Researcher: A tryptophan stands out among the small hydrophobic and charged side chains on a helical face of our target, a flagellar protein from Alcanivoracaceae.

The target sequence is: MTDATDARDGKAVSPERVLVAYELLLTRSLRMLASARAQDWDALVDEQTRYVMEVEWLARHEQSVALPLDAVERKAVLLARMLENEREVRACLTARRDELGQLLGTSMRQRELGRAYRPRRPLPVDIHPLFDPDKP

The starting nanobody is: QVQLQESGGGSVQAGGSLRLSCVASGSISNFDVMDWYRQAPGKQRELVAGIYIDGRTRYGDFVKGRFTISRDNAKNTVYLQMDSLKPEDTAVYYCAAFSIDDGAEPYDYWGHGTQVTVSS

Backbone model:
């Protein structure tokens, strides 16, 4: 039953399939870059997850395959392109981290100013200071 | 369950044209690669054409501009336009689809094949 229909266990991984996997890594790398440029961080995380799964597949299967010279040369081109894309994705992520740090720093300064002026609970005649936006 | 269904095969005279179609059915909506392979009697199966989900294409060396692969991702369909057919193109043509992120292990799906016969 399982033996007769288990074609996946019986097939050797071919050099062509390994090269296809590298081409797919480039596809995902380009989608990651597009997502990063669009600031679509959910899509970026999704593509990164799939990218890692493909890298893990290659790690398990590539060692058993001898690539011909033209495939080795194509692989090198693909890896170089993916490294370029990774650098730009990393730059986008760094810019986002810095932007969030500025926003958090601004919010913390507003909270510190509110605490530094610590509104006394004045007698019920005065207007309270501007509220902290984190208050319920 | 995923199934690939080829159609469009048949007999044609040398110099003629055929268009093959392959429809993927089942719960999978995104194959990363859809390919056409062929196998003539006594020969090894060989890549004819492949197309990635991003639209990039690749062709076996023997195609040399005579065939064109395309895909319609909304219909999960891949097409092979075969022009200037030669008797040596006679073979069973198989549709294959590949996804690395299909479950825990990536694997190929294969159709049953469609016969193409080119008479001189």
């Amino acid at each position: 039953m399982t033996d007769a229909t288990d074609a996946r266990d019986g097939k050797a991984v071919s050099p062509e399939r390994v090269l296809v996997a590298y081409e797919l890594l480039l596809t995902r790398s380009l989608r990651m870059l597009a997502s990063a440029r669009a600031q679509d961080w959910d899509a970026l995380v999704d593509e990164q997850t799939r990218y890692v799964m493909e890298v893990e597949w290659l790690a398990r299967h590539e060692q058993s395959v001898a690539l011909p010279l033209d495939a080795v040369e194509r692989k090198a081109v693909l890896l170089a392109r993916m490294l370029e894309n990774e650098r730009e994705v990393r730059a986008c992520l760094t810019a986002r981290r810095d932007e969030l740090g500025q926003l958090l720093g601004t919010s913390m300064r507003q909270r510190e100013l509110g605490r530094a002026y610590r509104p006394r609970r004045p007698l019920p005649v005065d207007i309270h200071p501007l509220f902290d936006p984190d208050k319920p | 369950q995923v199934q690939l269904q080829e159609s469009g095969g048949g007999s044609v005279q040398a110099g003629g044209s055929l268009r093959l179609s392959c429809v993927a059915s089942g719960s999978i909506s995104n194959f990363d690669v859809m390919d056409w392979y062929r196998q003539a009697p006594g020969k090894q199966r060989e890549l004819v054409a492949g197309i990635y989900i991003d639209g990039r294409t690749r062709y076996g060396d023997f195609v040399k501009g005579r065939f064109t692969i395309s895909r319609d991702n909304a219909k999960n369909t891949v097409y092979l336009q075969m022009d200037s057919l030669k008797p040596e193109d006679t073979a069973v043509y198989y549709c294959a689809a590949f996804s690395i992120d299909d479950g825990a292990e990536p694997y190929d799906y294969w159709g049953h094949g469609t016969q193409v016969t080119v008479s001189s």

How do they meet?

Modeller: Every structure, gain, loss and tie here is computed, not measured. Numbering is sequential along each chain, with no antibody scheme. That tryptophan, target Trp57, lies against Pro106 in the binder's CDR3 loop. Binder Val33, Tyr52 and Phe98 cover target Val20 and Leu24, while acidic binder residues pair with the surrounding arginines.

Researcher: The first candidate swaps binder Asp54 to Asn in CDR2, with Phe98 to Ser and Pro106 to Ala in CDR3. What happens?

Modeller: It is a poorer predicted binder, so the starting design remains the incumbent. Asp54 hydrogen-bonds to target Thr27, Phe98 rests on target Arg17, Val20 and Leu24, and Pro106 meets the tryptophan. The candidate cannot be placed reliably, so lost hydrophobic contact is only a plausible cause.

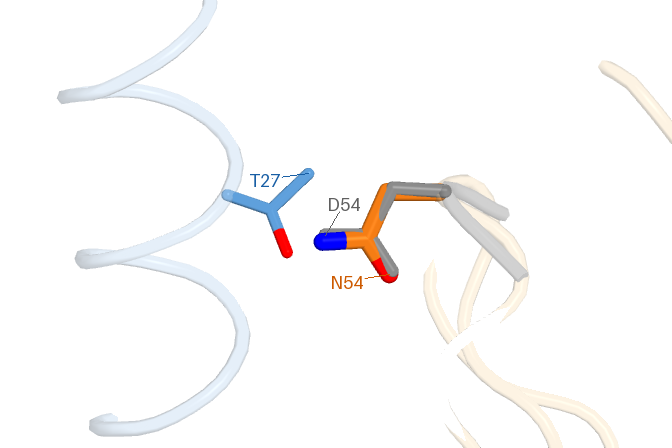
Asp54 to Asn is overlaid on the earlier pose near target Thr27, with the old side chain gray, the new one orange and the target blue. Throughout, dashed lines are the polar contacts of just the one model drawn; the text follows the consensus of the predictions, so the two can differ.

Researcher: What about Tyr52 to Lys and Asp54 to Ser in CDR2, plus Phe98 to Leu?

Modeller: The predicted effect is strongly negative. In the incumbent, Tyr52 lies across target Val20, Glu23 and Leu24. No dependable pose emerges for the candidate, but removing both aromatic rings from that patch may be costly.

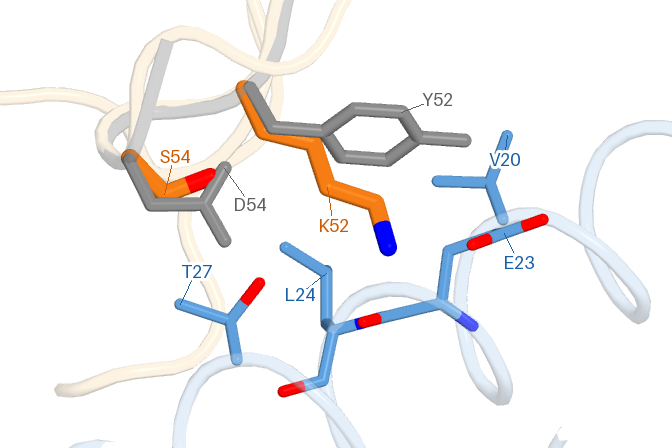
Tyr52 to Lys and Asp54 to Ser are overlaid on the earlier pose beside target Val20, Glu23, Leu24 and Thr27.

Researcher: And Ala104 to Gly, Pro106 to Gly and Asp108 to Glu, all in CDR3?

Modeller: This candidate is expected to be a stronger binder and becomes the incumbent. Where Ala104 has no lasting contact, the Gly104 backbone hydrogen-bonds to target Arg60. Gly106 only grazes target Ala7 and Trp57, and Glu108 keeps the salt bridge to target Arg17. The pose shifts, bringing binder Phe98 and Ile100 onto the tryptophan, though binder Glu105 loses its bridge to Arg60. The glycines may let the loop settle differently, but no swap can be credited alone.

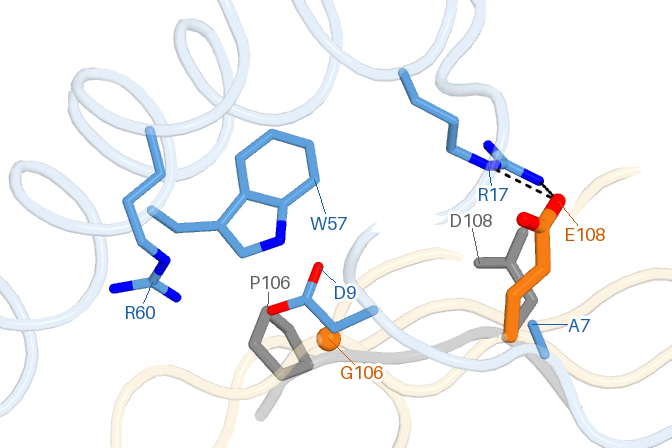
Asp108 to Glu and Pro106 to Gly appear with target Ala7, Arg17, Trp57 and Arg60.

Researcher: How does Ser99 to Tyr in CDR3 fare?

Modeller: It gives a much poorer predicted binder. Neither side chain holds a target contact, yet the pose moves, and binder Glu108 loses target Arg17 while binder Glu105 regains target Arg60. The bulky ring probably acts indirectly, by reshaping the loop.

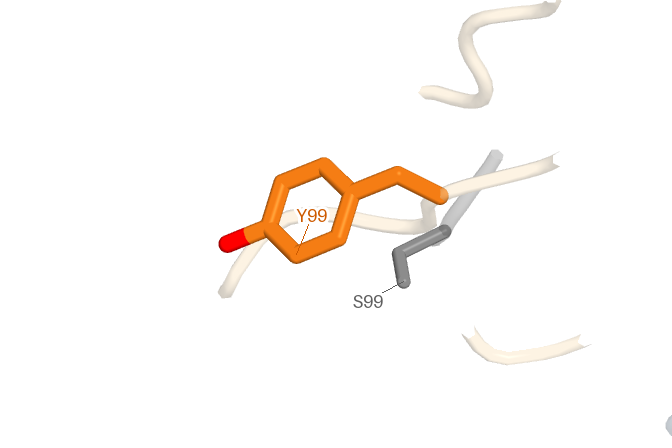
Ser99 to Tyr is shown with no target residue near enough to draw.

Researcher: Take Ser29 to Thr in CDR1 with Ile100 to Phe in CDR3.

Modeller: The predicted effect is positive, and both swaps carry forward. Ile100 touches target Glu54 and Trp57; Phe100 keeps those and also reaches target Ala21 and Leu24. Binder Glu105 recovers its bridge to target Arg60, and binder Asp32 no longer sits near the like charge of target Glu54, though CDR2 loses some packing. Position 29 has no regular partner either way, so a ring spanning both helices is the likelier explanation, although it isn't isolated.

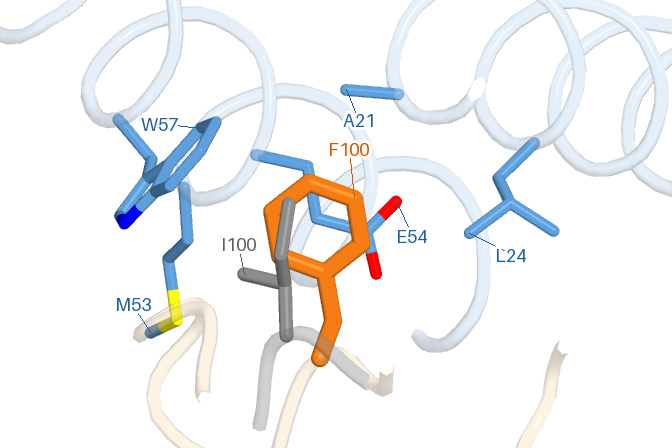
Ile100 to Phe is shown among target Ala21, Leu24, Met53, Glu54 and Trp57.

Researcher: What comes of Arg58 to Tyr in CDR2, with Phe98 to His and Gly104 to Ser?

Modeller: That is expected to be a far weaker binder. The incumbent's Arg58 pairs with target Glu16, its Phe98 presses on target Arg17, Leu24 and Trp57, and its Gly104 skims the surface. The new arrangement is uncertain, but losing a charge pair and making a central ring more polar could both hurt.

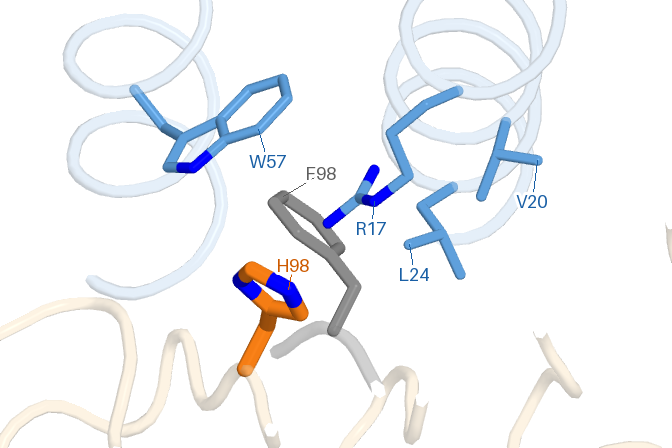
Phe98 to His appears beside target Arg17, Val20, Leu24 and Trp57.

Researcher: Suppose the swaps are Arg56 to Gln and Arg58 to Val in CDR2, with Phe98 to Asp.

Modeller: The predicted effect is large and negative. Binder Arg56 and Arg58 give up salt bridges to target Glu23 and Glu16, and the nanobody sits differently. Its Gln56 meets target Leu24 and Arg31, Val58 touches target Val20, and Asp98 engages target Trp57, Arg60 and His61. These new contacts apparently cannot replace the original charge pairs and aromatic packing.

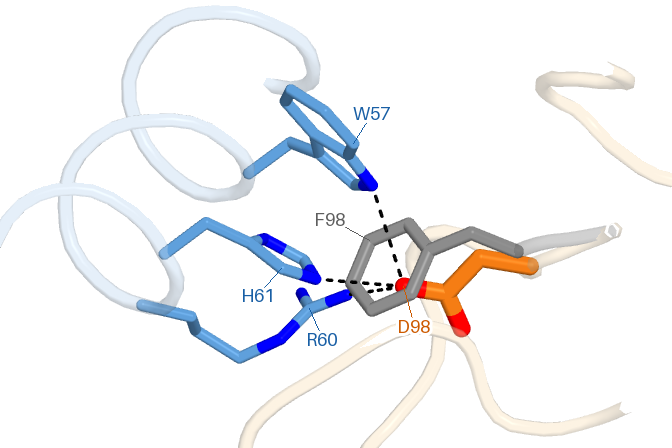
Phe98 to Asp is shown near target Trp57, Arg60 and His61, with the old binder overlaid on the new pose.

Researcher: What about Val33 to Ile in CDR1, Phe100 to Met and Gly104 to Ser?

Modeller: It is a much poorer predicted binder. The swaps alter Val33's fit against target Val20, remove the ring between the helices and restrict the backbone at a lightly touching glycine. Without a trustworthy pose, the contacts cannot say which matters.

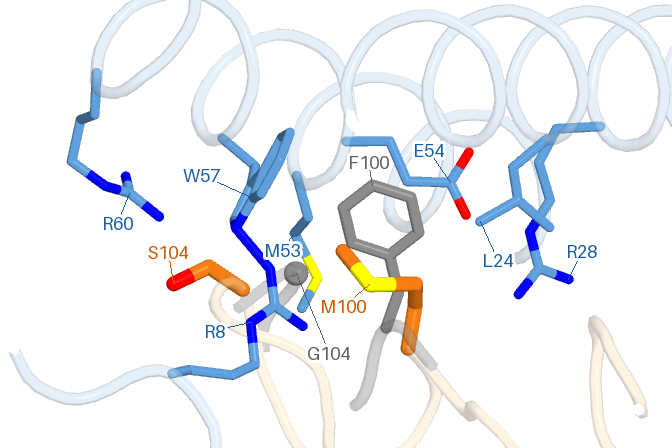
Phe100 to Met and Gly104 to Ser appear with target Leu24, Met53, Glu54, Trp57 and Arg60.

Researcher: And Ile53 to Leu alone, in CDR2?

Modeller: This is a better predicted binder and the new incumbent. Neither residue consistently touches the target, so contacts don't explain the gain. Moving the side chain's branch point might help the loop position neighbouring Tyr52.

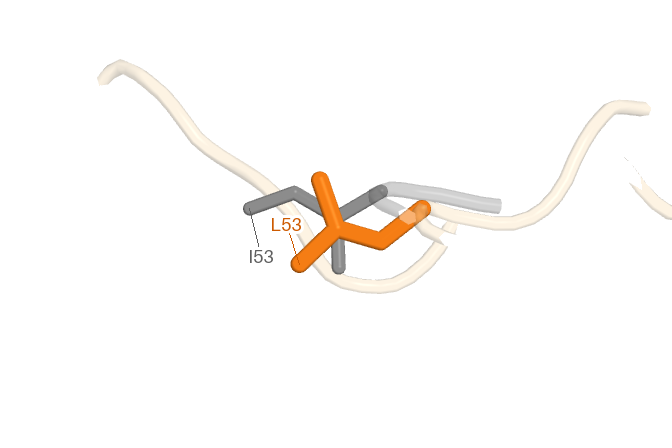
Ile53 to Leu is shown with no target residue within drawing range.

Researcher: How about Glu108 to Met and Tyr109 to Met in CDR3?

Modeller: The candidate is expected to be a weaker binder. In this incumbent, Glu108 forms salt bridges with target Arg8 and Arg17, and Tyr109 leans on target Thr5. In a shifted pose, Met108 still lies against Arg17 but cannot pair with its charge, and Met109 has no stable partner. Either loss could contribute.

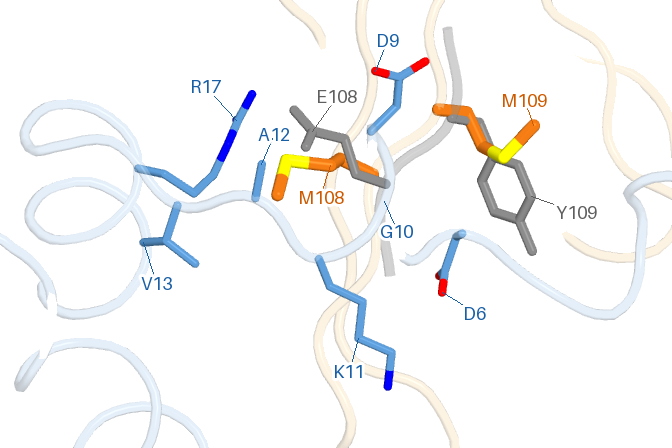
Glu108 to Met and Tyr109 to Met appear near target Asp6, Asp9, Val13 and Arg17.

Researcher: What does Ile28 to Val in CDR1 do?

Modeller: The predicted effect is about neutral, and the incumbent keeps Ile28. Neither side chain engages the target steadily, which may be why trimming a carbon matters little.

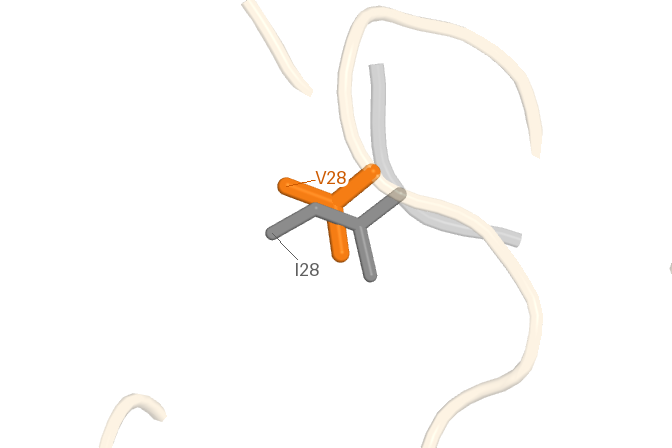
Ile28 to Val is shown without any nearby target residue.

Researcher: Consider Val33 to Tyr with Glu108 to Gln.

Modeller: Together they make a far poorer predicted binder. Tyr33 touches target Val20, as valine does. Gln108 hydrogen-bonds to target Arg17, but both of the glutamate's salt bridges disappear. Binder Arg58 escapes the like charge of Arg17, evidently without compensating. The missing negative charge is a likely cause, though tyrosine's bulk may share the blame.

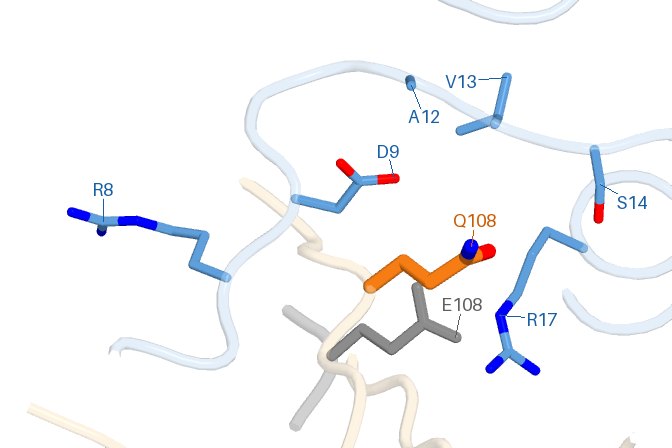
Glu108 to Gln appears with target Arg8, Asp9, Ser14 and Arg17.

Researcher: What follows from Leu53 to Ile, with Tyr107 to Phe and Glu108 to Asp in CDR3?

Modeller: The predicted effect is negative. Asp108 keeps the bridge to target Arg17 but misses Arg8, perhaps because it is shorter. Phe107, like the tyrosine, only brushes the target, and Ile53 grazes target Arg31. CDR2 gains hydrogen bonds to target Glu23 and Thr27, without rescuing the candidate. Since the favourable swap at position 53 is also undone, the acid's length may be only part of the reason.

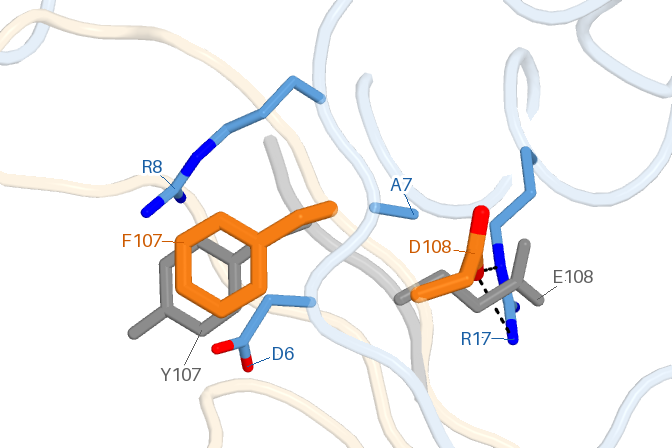
Glu108 to Asp and Tyr107 to Phe are shown with target Asp6, Ala7, Arg8 and Arg17.

Researcher: And Tyr52 to His with Arg56 to Met?

Modeller: This is expected to be a much weaker binder. Tyr52 covers target Glu23 and Leu24, while Arg56 pairs with that glutamate and hydrogen-bonds to target Thr27. In the candidate's different pose, His52 retains only Leu24, and Met56 simply rests against Leu24 and Thr27. Those lost contacts may help orient the nanobody.

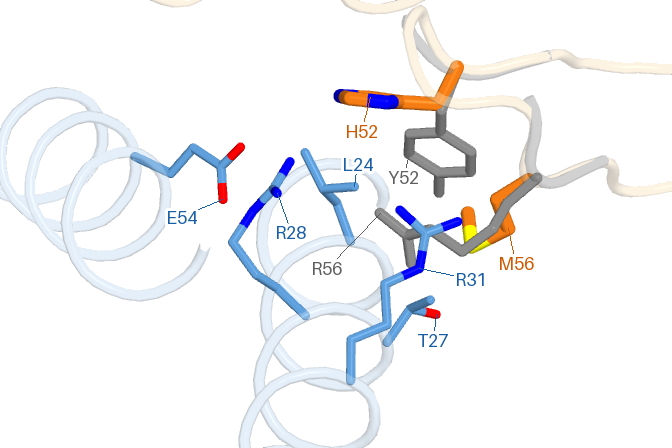
Arg56 to Met and Tyr52 to His appear near target Leu24, Thr27, Arg28 and Arg31, with the old binder overlaid on the new pose.

Researcher: What about Arg56 to Leu, Phe100 to Ile and Gly104 to Pro?

Modeller: The predicted effect is strongly negative, and the pose changes. Leu56 touches target Thr27 without arginine's polar bonds. Ile100 keeps target Leu24 and Glu54 but loses Ala21 and Trp57, and Pro104 lacks even glycine's light contact. Lost charge, reduced packing and a stiffer loop are all possible causes.

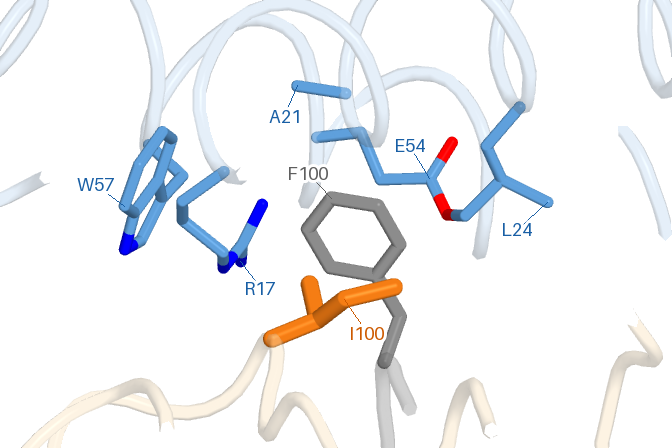
Phe100 to Ile is shown with target Arg17, Ala21, Leu24, Glu54 and Trp57.

Researcher: Which design comes out best overall?

Modeller: The incumbent carrying Ser29 to Thr, Ile53 to Leu, Ile100 to Phe, Ala104 to Gly, Pro106 to Gly and Asp108 to Glu. It is a far better predicted binder than the start, with a confidently modelled interface.

Its sequence is: QVQLQESGGGSVQAGGSLRLSCVASGSITNFDVMDWYRQAPGKQRELVAGIYLDGRTRYGDFVKGRFTISRDNAKNTVYLQMDSLKPEDTAVYYCAAFSFDDGGEGYEYWGHGTQVTVSS

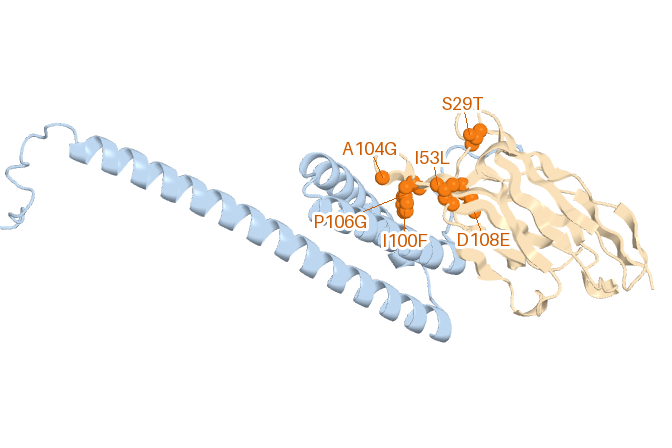
The whole complex shows the target in pale blue, the binder in pale orange and the side chains that differ from the start as orange spheres.

Researcher: So what does this target want from a binder?

Modeller: The predictions favour an aromatic centre with matching charges around it. Binder Tyr52, Phe98 and Phe100 share target Leu24, both phenylalanines reach target Trp57, and the binder's small Val33 covers target Val20.

Around that centre, binder Arg56 and Arg58 pair with target Glu23 and Glu16, while binder Asp35, Asp102 and Glu105 pair with target Arg17, Arg50 and Arg60. Binder position 108 appears to suit glutamate, which can reach both target Arg8 and Arg17. The favoured loops also carry Leu53, Gly104 and Gly106, possibly for their shape.

The predictions argue against replacing the central rings with smaller or more polar side chains, or neutralising the paired charges, although that evidence comes from combined swaps. They also disfavour tyrosine at binder position 99, so even a loop residue with no target partner needs care.